# Recognition of a Nocardia SWIM zinc finger protein by a minibinder

The target is a SWIM zinc finger domain-containing protein from Nocardia, possibly just one domain of it: MTTPWTEDQVTALAPDASSLSAARKLVSRWQESGQHGAALWGRCQGSGATPYQTIVDLSGPAYRCSCPSRKFPCKHALSLLLRWAAGEVAVVAETADYAASWLGGRGGRAPPPPPPPPPTPPTPAHRRGRGAA

The starting binder has 81 residues: MKYTYEELKAMYEKRGIKSNKDLILYAILHLLPMGVYKKFEDYKADIKEFLEDNDFSEEEKKEGLEEAKIMFKKYMKKKNQ

The two are predicted to dock like this:
């Protein structure tokens, strides 16, 4: 069982305000997105022709995106997390192939290690203490 | 020439990106094979988005777009062979 992070928890991950602003503008550009277990993934349309493959491992968190940004998380990973926090990412039975490859470590050329993540990952204890509604 | 775009990209991935110019060149080379670009305008739109989002000076963005045009022409010429 995975509990979406709150929007505030997602925005706390942004490396700067401009990344967050850009991420909010991307939410309508997702051609696909999905969740399986702790994996979030999707394809986000660039301004031109490129669909960027974006993956978040919620257990870290850890991020991967095919975009060339040096920022971590990039605006695409932030946008995917914002979609997830808003309940807009469907839970599906199988992980997309590009996400499964990265998560399994079988992608080969995989990842430069990301920079150290922010110190406090979200915990399930914060989900809705008063969630009576 | 001196390197294929794949060799240059692999070199940056192995050695790291040490300057804004390195990052811009990496992005130019990284994006060329990813999109199915038929026109420079589509490629240019992706490059401009990257340049606007990653804290470059106006001079760096201008030079980046000029370099992107050069590399797009080389890439497309090679693909037509």
């Amino acid at each position: 069982m995975t509990t979406p992070w709150t929007e505030d928890q997602v925005t706390a991950l942004a490396p700067d305000a401009s990344s967050l602003s850009a991420a909010r503008k991307l939410v309508s550009r997702w051609q696909e997105s999905g969740q399986h277990g702790a994996a979030l993934w999707g394809r986000c349309q660039g301004s031109g022709a490129t669909p960027y493959q974006t993956i978040v491992d919620l257990s870290g968190p850890a991020y991967r995106c095919s975009c060339p940004s040096r920022k971590f998380p990039c605006k695409h990973a932030l946008s995917l997390l914002l979609r997830w926090a808003a309940g807009e990412v469907a839970v599906v039975a199988e992980t997309a192939d590009y996400a499964a490859s990265w998560l399994g470590g079988r992608g080969g050329r995989a990842p430069p290690p990301p920079p150290p993540p922010p110190p406090t990952p979200p915990t399930p204890a914060h989900r809705r203490g008063r969630g009576a509604a | 020439m001196k390197y294929t775009y794949e060799e240059l990209k692999a070199m940056y991935e192995k050695r790291g990106i040490k300057s804004n110019k390195d990052l811009i060149l990496y992005a130019i080379l990284h994006l060329l094979p990813m999109g199915v670009y038929k026109k420079f305008e589509d490629y240019k739109a992706d490059i401009k988005e990257f340049l606007e989002d990653n804290d470059f000076s106006e001079e760096e963005k201008k030079e980046g777009l000029e370099e992107a045009k050069i590399m797009f022409k080389k890439y497309m010429k090679k693909k037509n062979q």

The site consists mostly of target loops. One stretch, Gly46 to Thr50, offers backbone groups and hydroxyls for hydrogen bonding. Another, Ser66 to Phe72, presents the nonpolar ring of Pro68 and the positive charges of Arg70 and Lys71. The target also contributes Tyr52 from a strand, and Arg29 and Lys75 from helices.

The starting binder, which is the first lead, meets this surface with the largely hydrophobic face of helix 2 and the acidic residues of helix 3. All structures and binding effects here are computed estimates, still to be confirmed by experiment.

## A27I+A45S

A27I+A45S is predicted to be strongly unfavorable for binding, and no reliable complex emerges. In the lead, Ala27 of helix 2 rests against target Pro68, and Ala45 of helix 3 against target Ser47. Both replacements are larger and may crowd these contacts, though their effects cannot be separated.

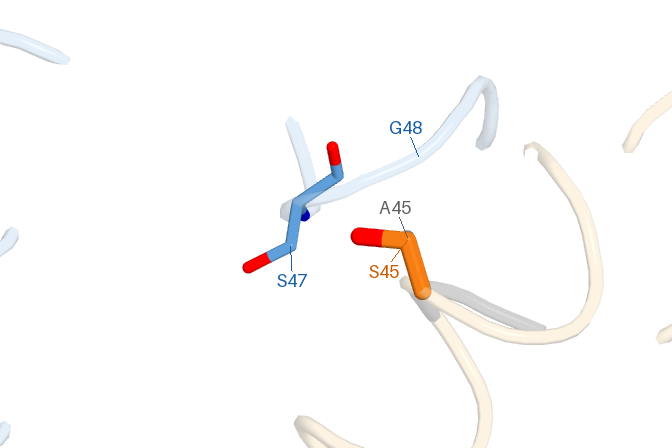
A45S near target Ser47 and Gly48, with the old side chain gray, the new one orange and target residues blue. These views use one predicted model apiece and draw its polar contacts as dashes; the text follows the consensus of the predictions, so the two can differ.

## F50D

Carrying F50D, the binder is expected to attach much less firmly. Phe50 in helix 3 lies against target Pro68, a pairing that buries two nonpolar rings. Aspartate is short, charged and costly to remove from water, which may explain why the variant finds no convincing pose.

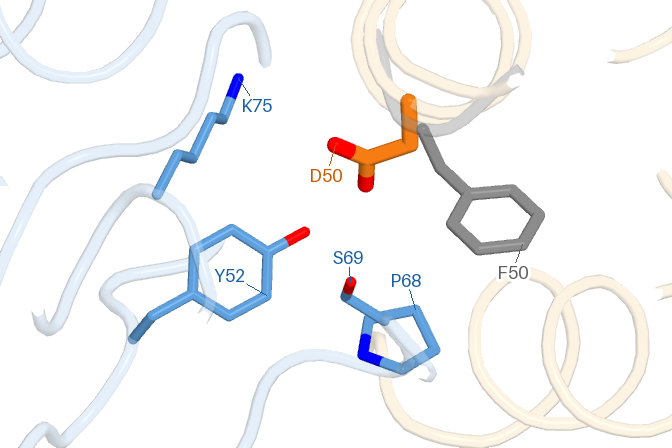
F50D with target Tyr52, Pro68, Ser69 and Lys75.

## G35A+N54I

For G35A+N54I, the prediction is that binding worsens sharply, leaving the arrangement uncertain. The binder's loop residue Gly35 only grazes target Thr50, while Asn54, in another loop, hydrogen bonds to target Ser69. Isoleucine's side chain cannot make that bond, and alanine restricts a turn more than glycine does. Either could be responsible.

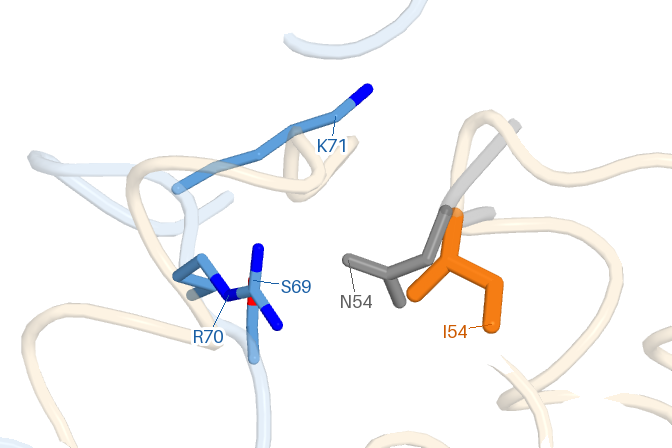
N54I beside target Ser69, Arg70 and Lys71.

## A45V+E49R

If you make A45V+E49R, predicted binding drops steeply and no dependable pose remains. Glu49 in helix 3 forms salt bridges with target Arg29 and Lys75 and hydrogen bonds to target Ser47. Arginine would bring a positive charge between two others, while valine adds bulk where binder Ala45 meets the same serine.

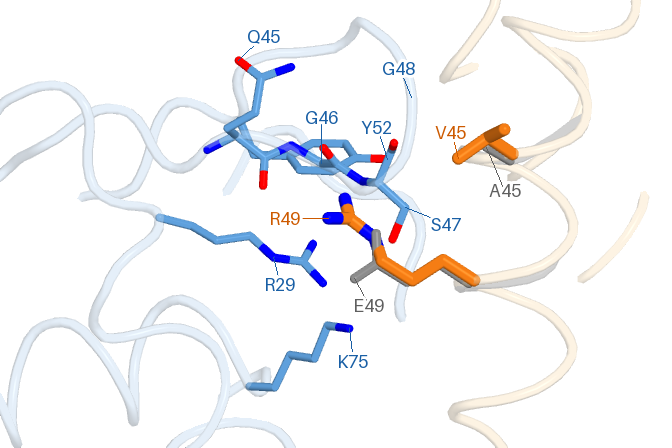
A45V+E49R with target Arg29, Ser47, Gly48 and Lys75.

## Y37V+F50S

Y37V+F50S is computed to be highly unfavorable, with no well-defined complex. The binder's loop residue Tyr37 leans on target Ala49 and hydrogen bonds to target Thr50. Valine lacks both its reach and its hydroxyl, and serine offers little to replace the ring of binder Phe50 on target Pro68.

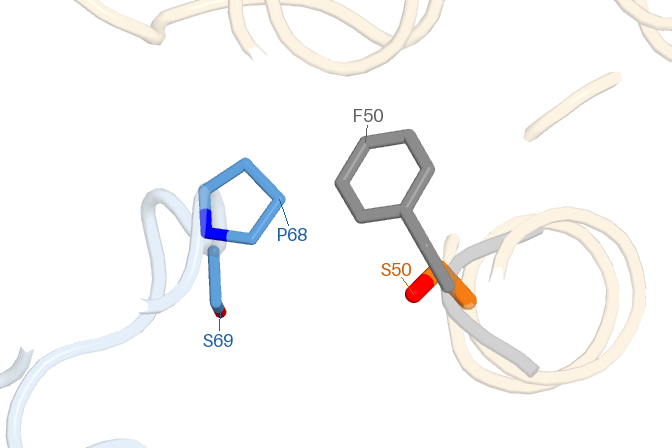
F50S next to target Pro68 and Ser69.

## D53E+N54D

With D53E+N54D, the binder is predicted to hold on far more weakly, in a shifted pose. Asp53 of helix 3 forms a salt bridge with target Lys75. The longer glutamate loses it and hydrogen bonds to target Ser69, while keeping the backbone bond to target Lys71.

Binder residue 54, formerly the partner of Ser69, now only brushes Lys71, and binder Asp55 loses its salt bridge to that lysine. Extra negative charge near a basic surface apparently cannot make up for poor placement.

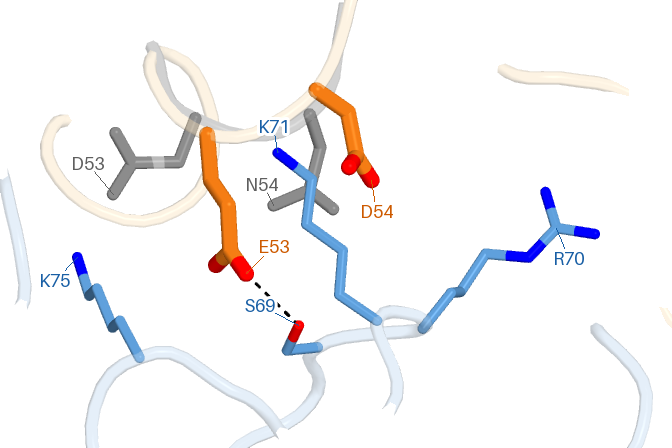
D53E+N54D with target Ser69, Arg70, Lys71 and Lys75.

## L31I

The computed consequence of L31I is a severe loss of binding, without a credible pose. Leu31 in helix 2 touches both Tyr52 and Pro68 of the target. Isoleucine is equally large and similarly hydrophobic but branches closer to the backbone, so shape probably matters here.

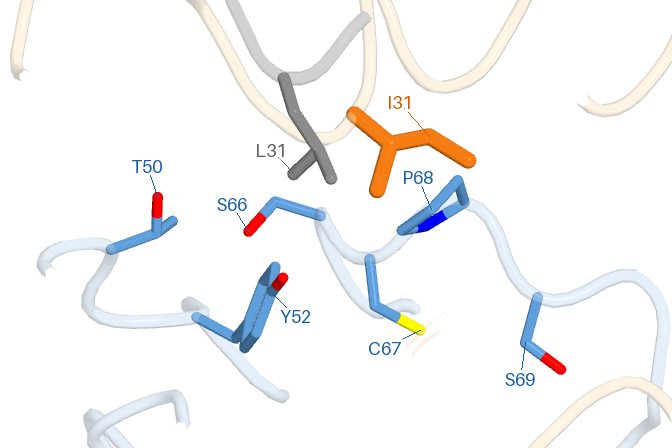
L31I near target Thr50, Tyr52 and Pro68.

## F50N

Make F50N, and expected binding falls a long way, with no settled complex. Asparagine is neutral, yet it fails to stand in for binder Phe50 against target Pro68, just as aspartate does. This points to the loss of a large nonpolar ring, more than to added charge.

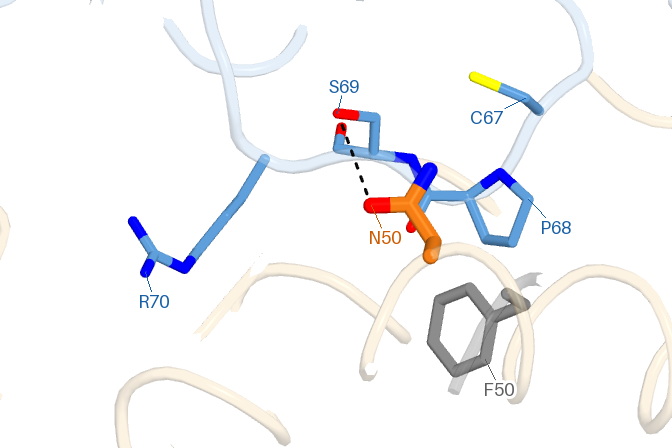
F50N with target Cys67, Pro68, Ser69 and Arg70.

## D53E+N54M

D53E+N54M is predicted to be very unfavorable, and its pose cannot be trusted. Glutamate again lengthens the binder's link to target Lys75, while methionine removes the amide with which binder Asn54 meets target Ser69. Both designs containing D53E also alter Asn54, so neither position can be blamed alone.

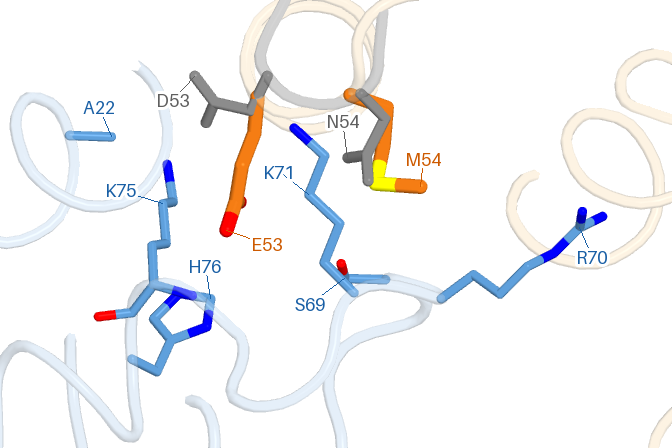
D53E+N54M with target Ser69, Arg70, Lys71 and Lys75.

## Y37I+F50E

Carrying Y37I+F50E, the binder should attach much less firmly according to the calculation, which yields no clear pose. Isoleucine cannot reproduce the hydrogen bond from binder Tyr37 to target Thr50. Glutamate, though longer than aspartate, is another polar substitute for the ring that covers target Pro68.

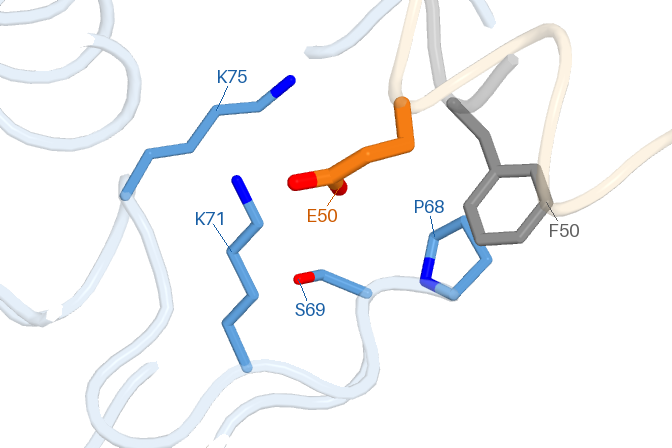
F50E near target Pro68, Ser69, Lys71 and Lys75.

## P33R+M34I

With P33R+M34I, modelled binding improves, and this design becomes the current lead. Both positions lie in helix 2, and residue 33 has no lasting target contact as either proline or arginine. Ile34 touches the same target residues as Met34: Thr50, Tyr52 and Ser66.

The pose shifts, but the contacts do not explain the gain. Removing a proline may relax the helix, or the less flexible isoleucine may fit the patch better.

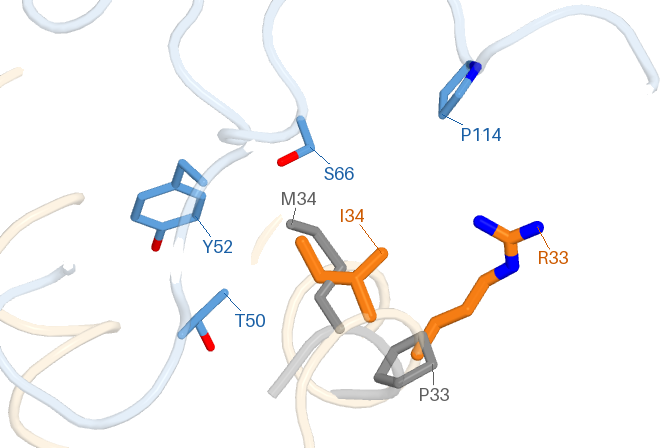
P33R+M34I with target Thr50, Tyr52 and Ser66.

## K18E

If you add K18E, predicted binding goes up, and the mutation is carried forward in the current lead. Neither lysine nor glutamate at this binder loop position makes a persistent target contact, but the pose changes.

Tyr12 of binder helix 1 now lies against target Pro68 and hydrogen bonds to the backbone of target Cys67 and Ser69, while binder His30 and Leu31 leave the proline. The effect seems indirect, perhaps because the charge reversal suits a basic site or alters how the binder's helices settle.

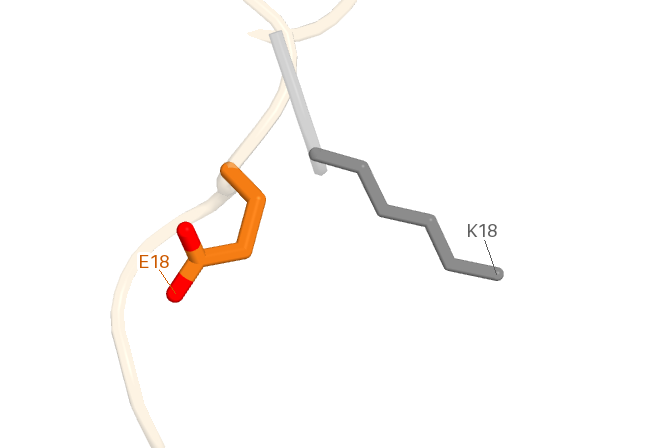
K18E, with no target residue close enough to be drawn.

## N20D

N20D is predicted to be markedly unfavorable, giving no reliable complex. In the current lead, Asn20 of helix 2 hydrogen bonds to target Arg70. Aspartate might seem a natural partner for arginine, and the contacts leave the loss unexplained. Negative charge evidently does not help everywhere.

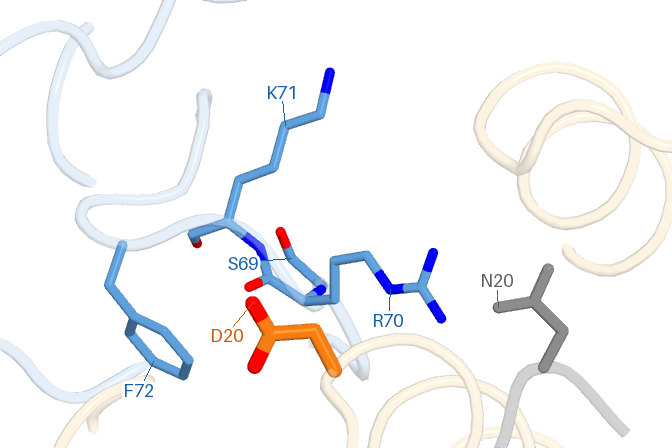
N20D with target Ser69, Arg70, Lys71 and Phe72.

## Y12F+E49I

Bearing Y12F+E49I, the binder is expected to attach far less firmly, with no defined pose. Phenylalanine keeps the ring of binder Tyr12 but lacks its hydroxyl for bonding to the target backbone. Isoleucine removes the carboxylate with which binder Glu49 engages target Arg29, Ser47 and Lys75. Both losses may contribute.

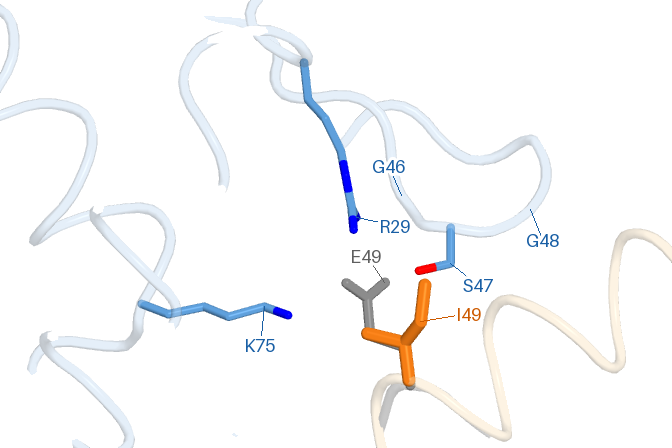
E49I with target Arg29, Ser47 and Lys75.

## Y12L+L31F

For Y12L+L31F, computed binding worsens greatly. Binder Leu12 keeps none of the tyrosine's contacts with target Cys67, Pro68 and Ser69. Binder Phe31 retains target Tyr52 and reaches Pro68, which binder His30 also regains.

Meanwhile, binder Glu13 loses a salt bridge to target Arg64, and binder Ile34 parts from Tyr52. The added packing apparently does not repay these losses.

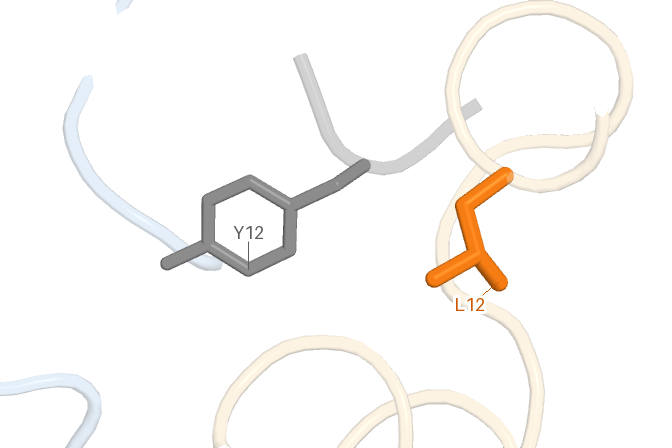
Y12L, with no target residue near enough to appear.

## N54K+F56Q

Introduce N54K+F56Q, and predicted binding goes down sharply, without a trustworthy pose. Binder Asn54 now hydrogen bonds with target Arg70, including its backbone, while Phe56 in the same binder loop scarcely reaches that arginine. Lysine may be repelled by target Arg70 and Lys71, and losing the phenylalanine could loosen the binder's own packing.

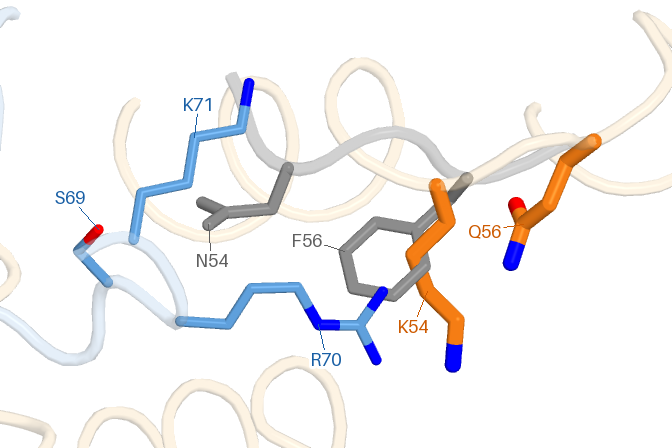
N54K+F56Q beside target Ser69, Arg70 and Lys71.

## E49W

E49W is computed to be deeply unfavorable, and no convincing complex forms. Tryptophan is bulky and cannot replace the binder's salt bridges to target Arg29 and Lys75. This single mutation shows that the position is sensitive by itself. Arginine, isoleucine and tryptophan all lack the carboxylate, which is the likely common cause.

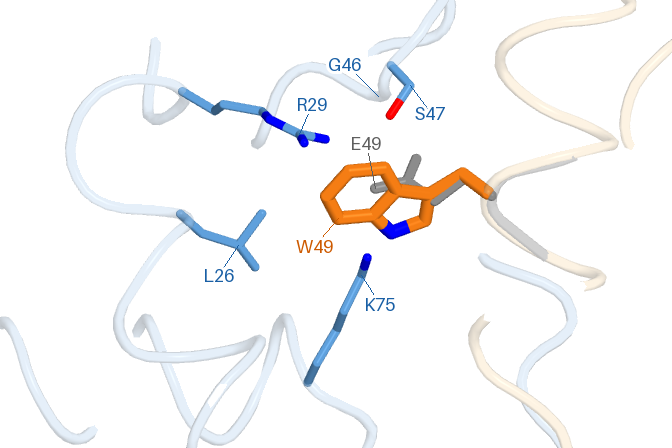
E49W with target Leu26, Arg29, Ser47 and Lys75.

## Y26W+D42S

Carrying Y26W+D42S, the binder is predicted to attach less firmly. Trp26 in helix 2 rests on target Pro68 as the tyrosine does, and binder residue 42 stays at the fringe of target Gly48 and Ala49.

The pose shifts, returning binder His30 and Leu31 to Pro68 and giving binder Asp55 a backbone hydrogen bond to target Arg70, but Tyr12 loses its hold on the target loop. The larger ring may displace it, although D42S could also contribute.

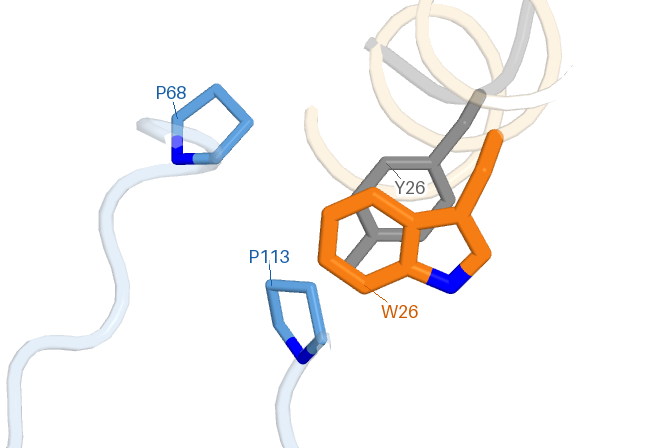
Y26W with target Pro68 and Pro113.

## What the target asks of a binder

The best design carries K18E+P33R+M34I, and its predicted binding is much better than at the start, with a confidently modelled interface: MKYTYEELKAMYEKRGIESNKDLILYAILHLLRIGVYKKFEDYKADIKEFLEDNDFSEEEKKEGLEEAKIMFKKYMKKKNQ

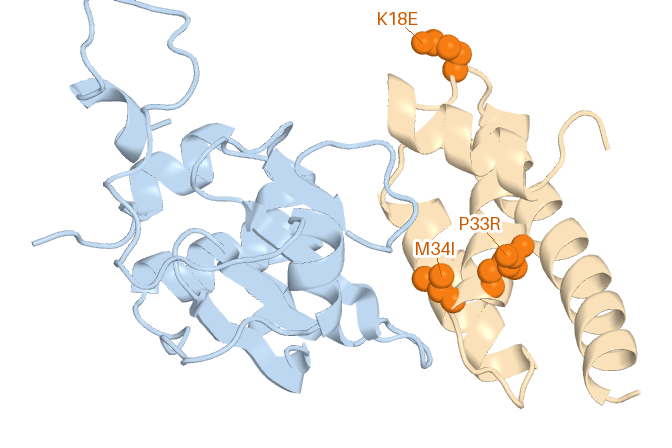
The final complex, with the target pale blue, the binder pale orange and side chains that differ from the start as orange spheres.

The predictions favor a close nonpolar fit around target Pro68, supplied by binder Phe50, Tyr26 and Ala27. They also favor Tyr12, which combines packing with hydrogen bonds to the loop's backbone, although it was never mutated alone. Next to this patch, binder Leu31 and Ile34 cover target Tyr52.

The favored polar contacts are precisely placed. Binder Glu49 bridges target Arg29 and Lys75, Asp53 pairs with Lys75, and the neutral amides of Asn20 and Asn54 meet target Arg70. Binder Tyr37 hydrogen bonds to target Thr50, and Asp46, which was not varied, holds the target backbone from Ser47 to Thr50.

The predictions argue against small or polar residues at binder position 50, loss of the carboxylate at 49, and even the conservative swaps L31I and N20D. The modelled gains come from preserving these anchors while changing the binder at the end of helix 2 and in a loop outside the interface.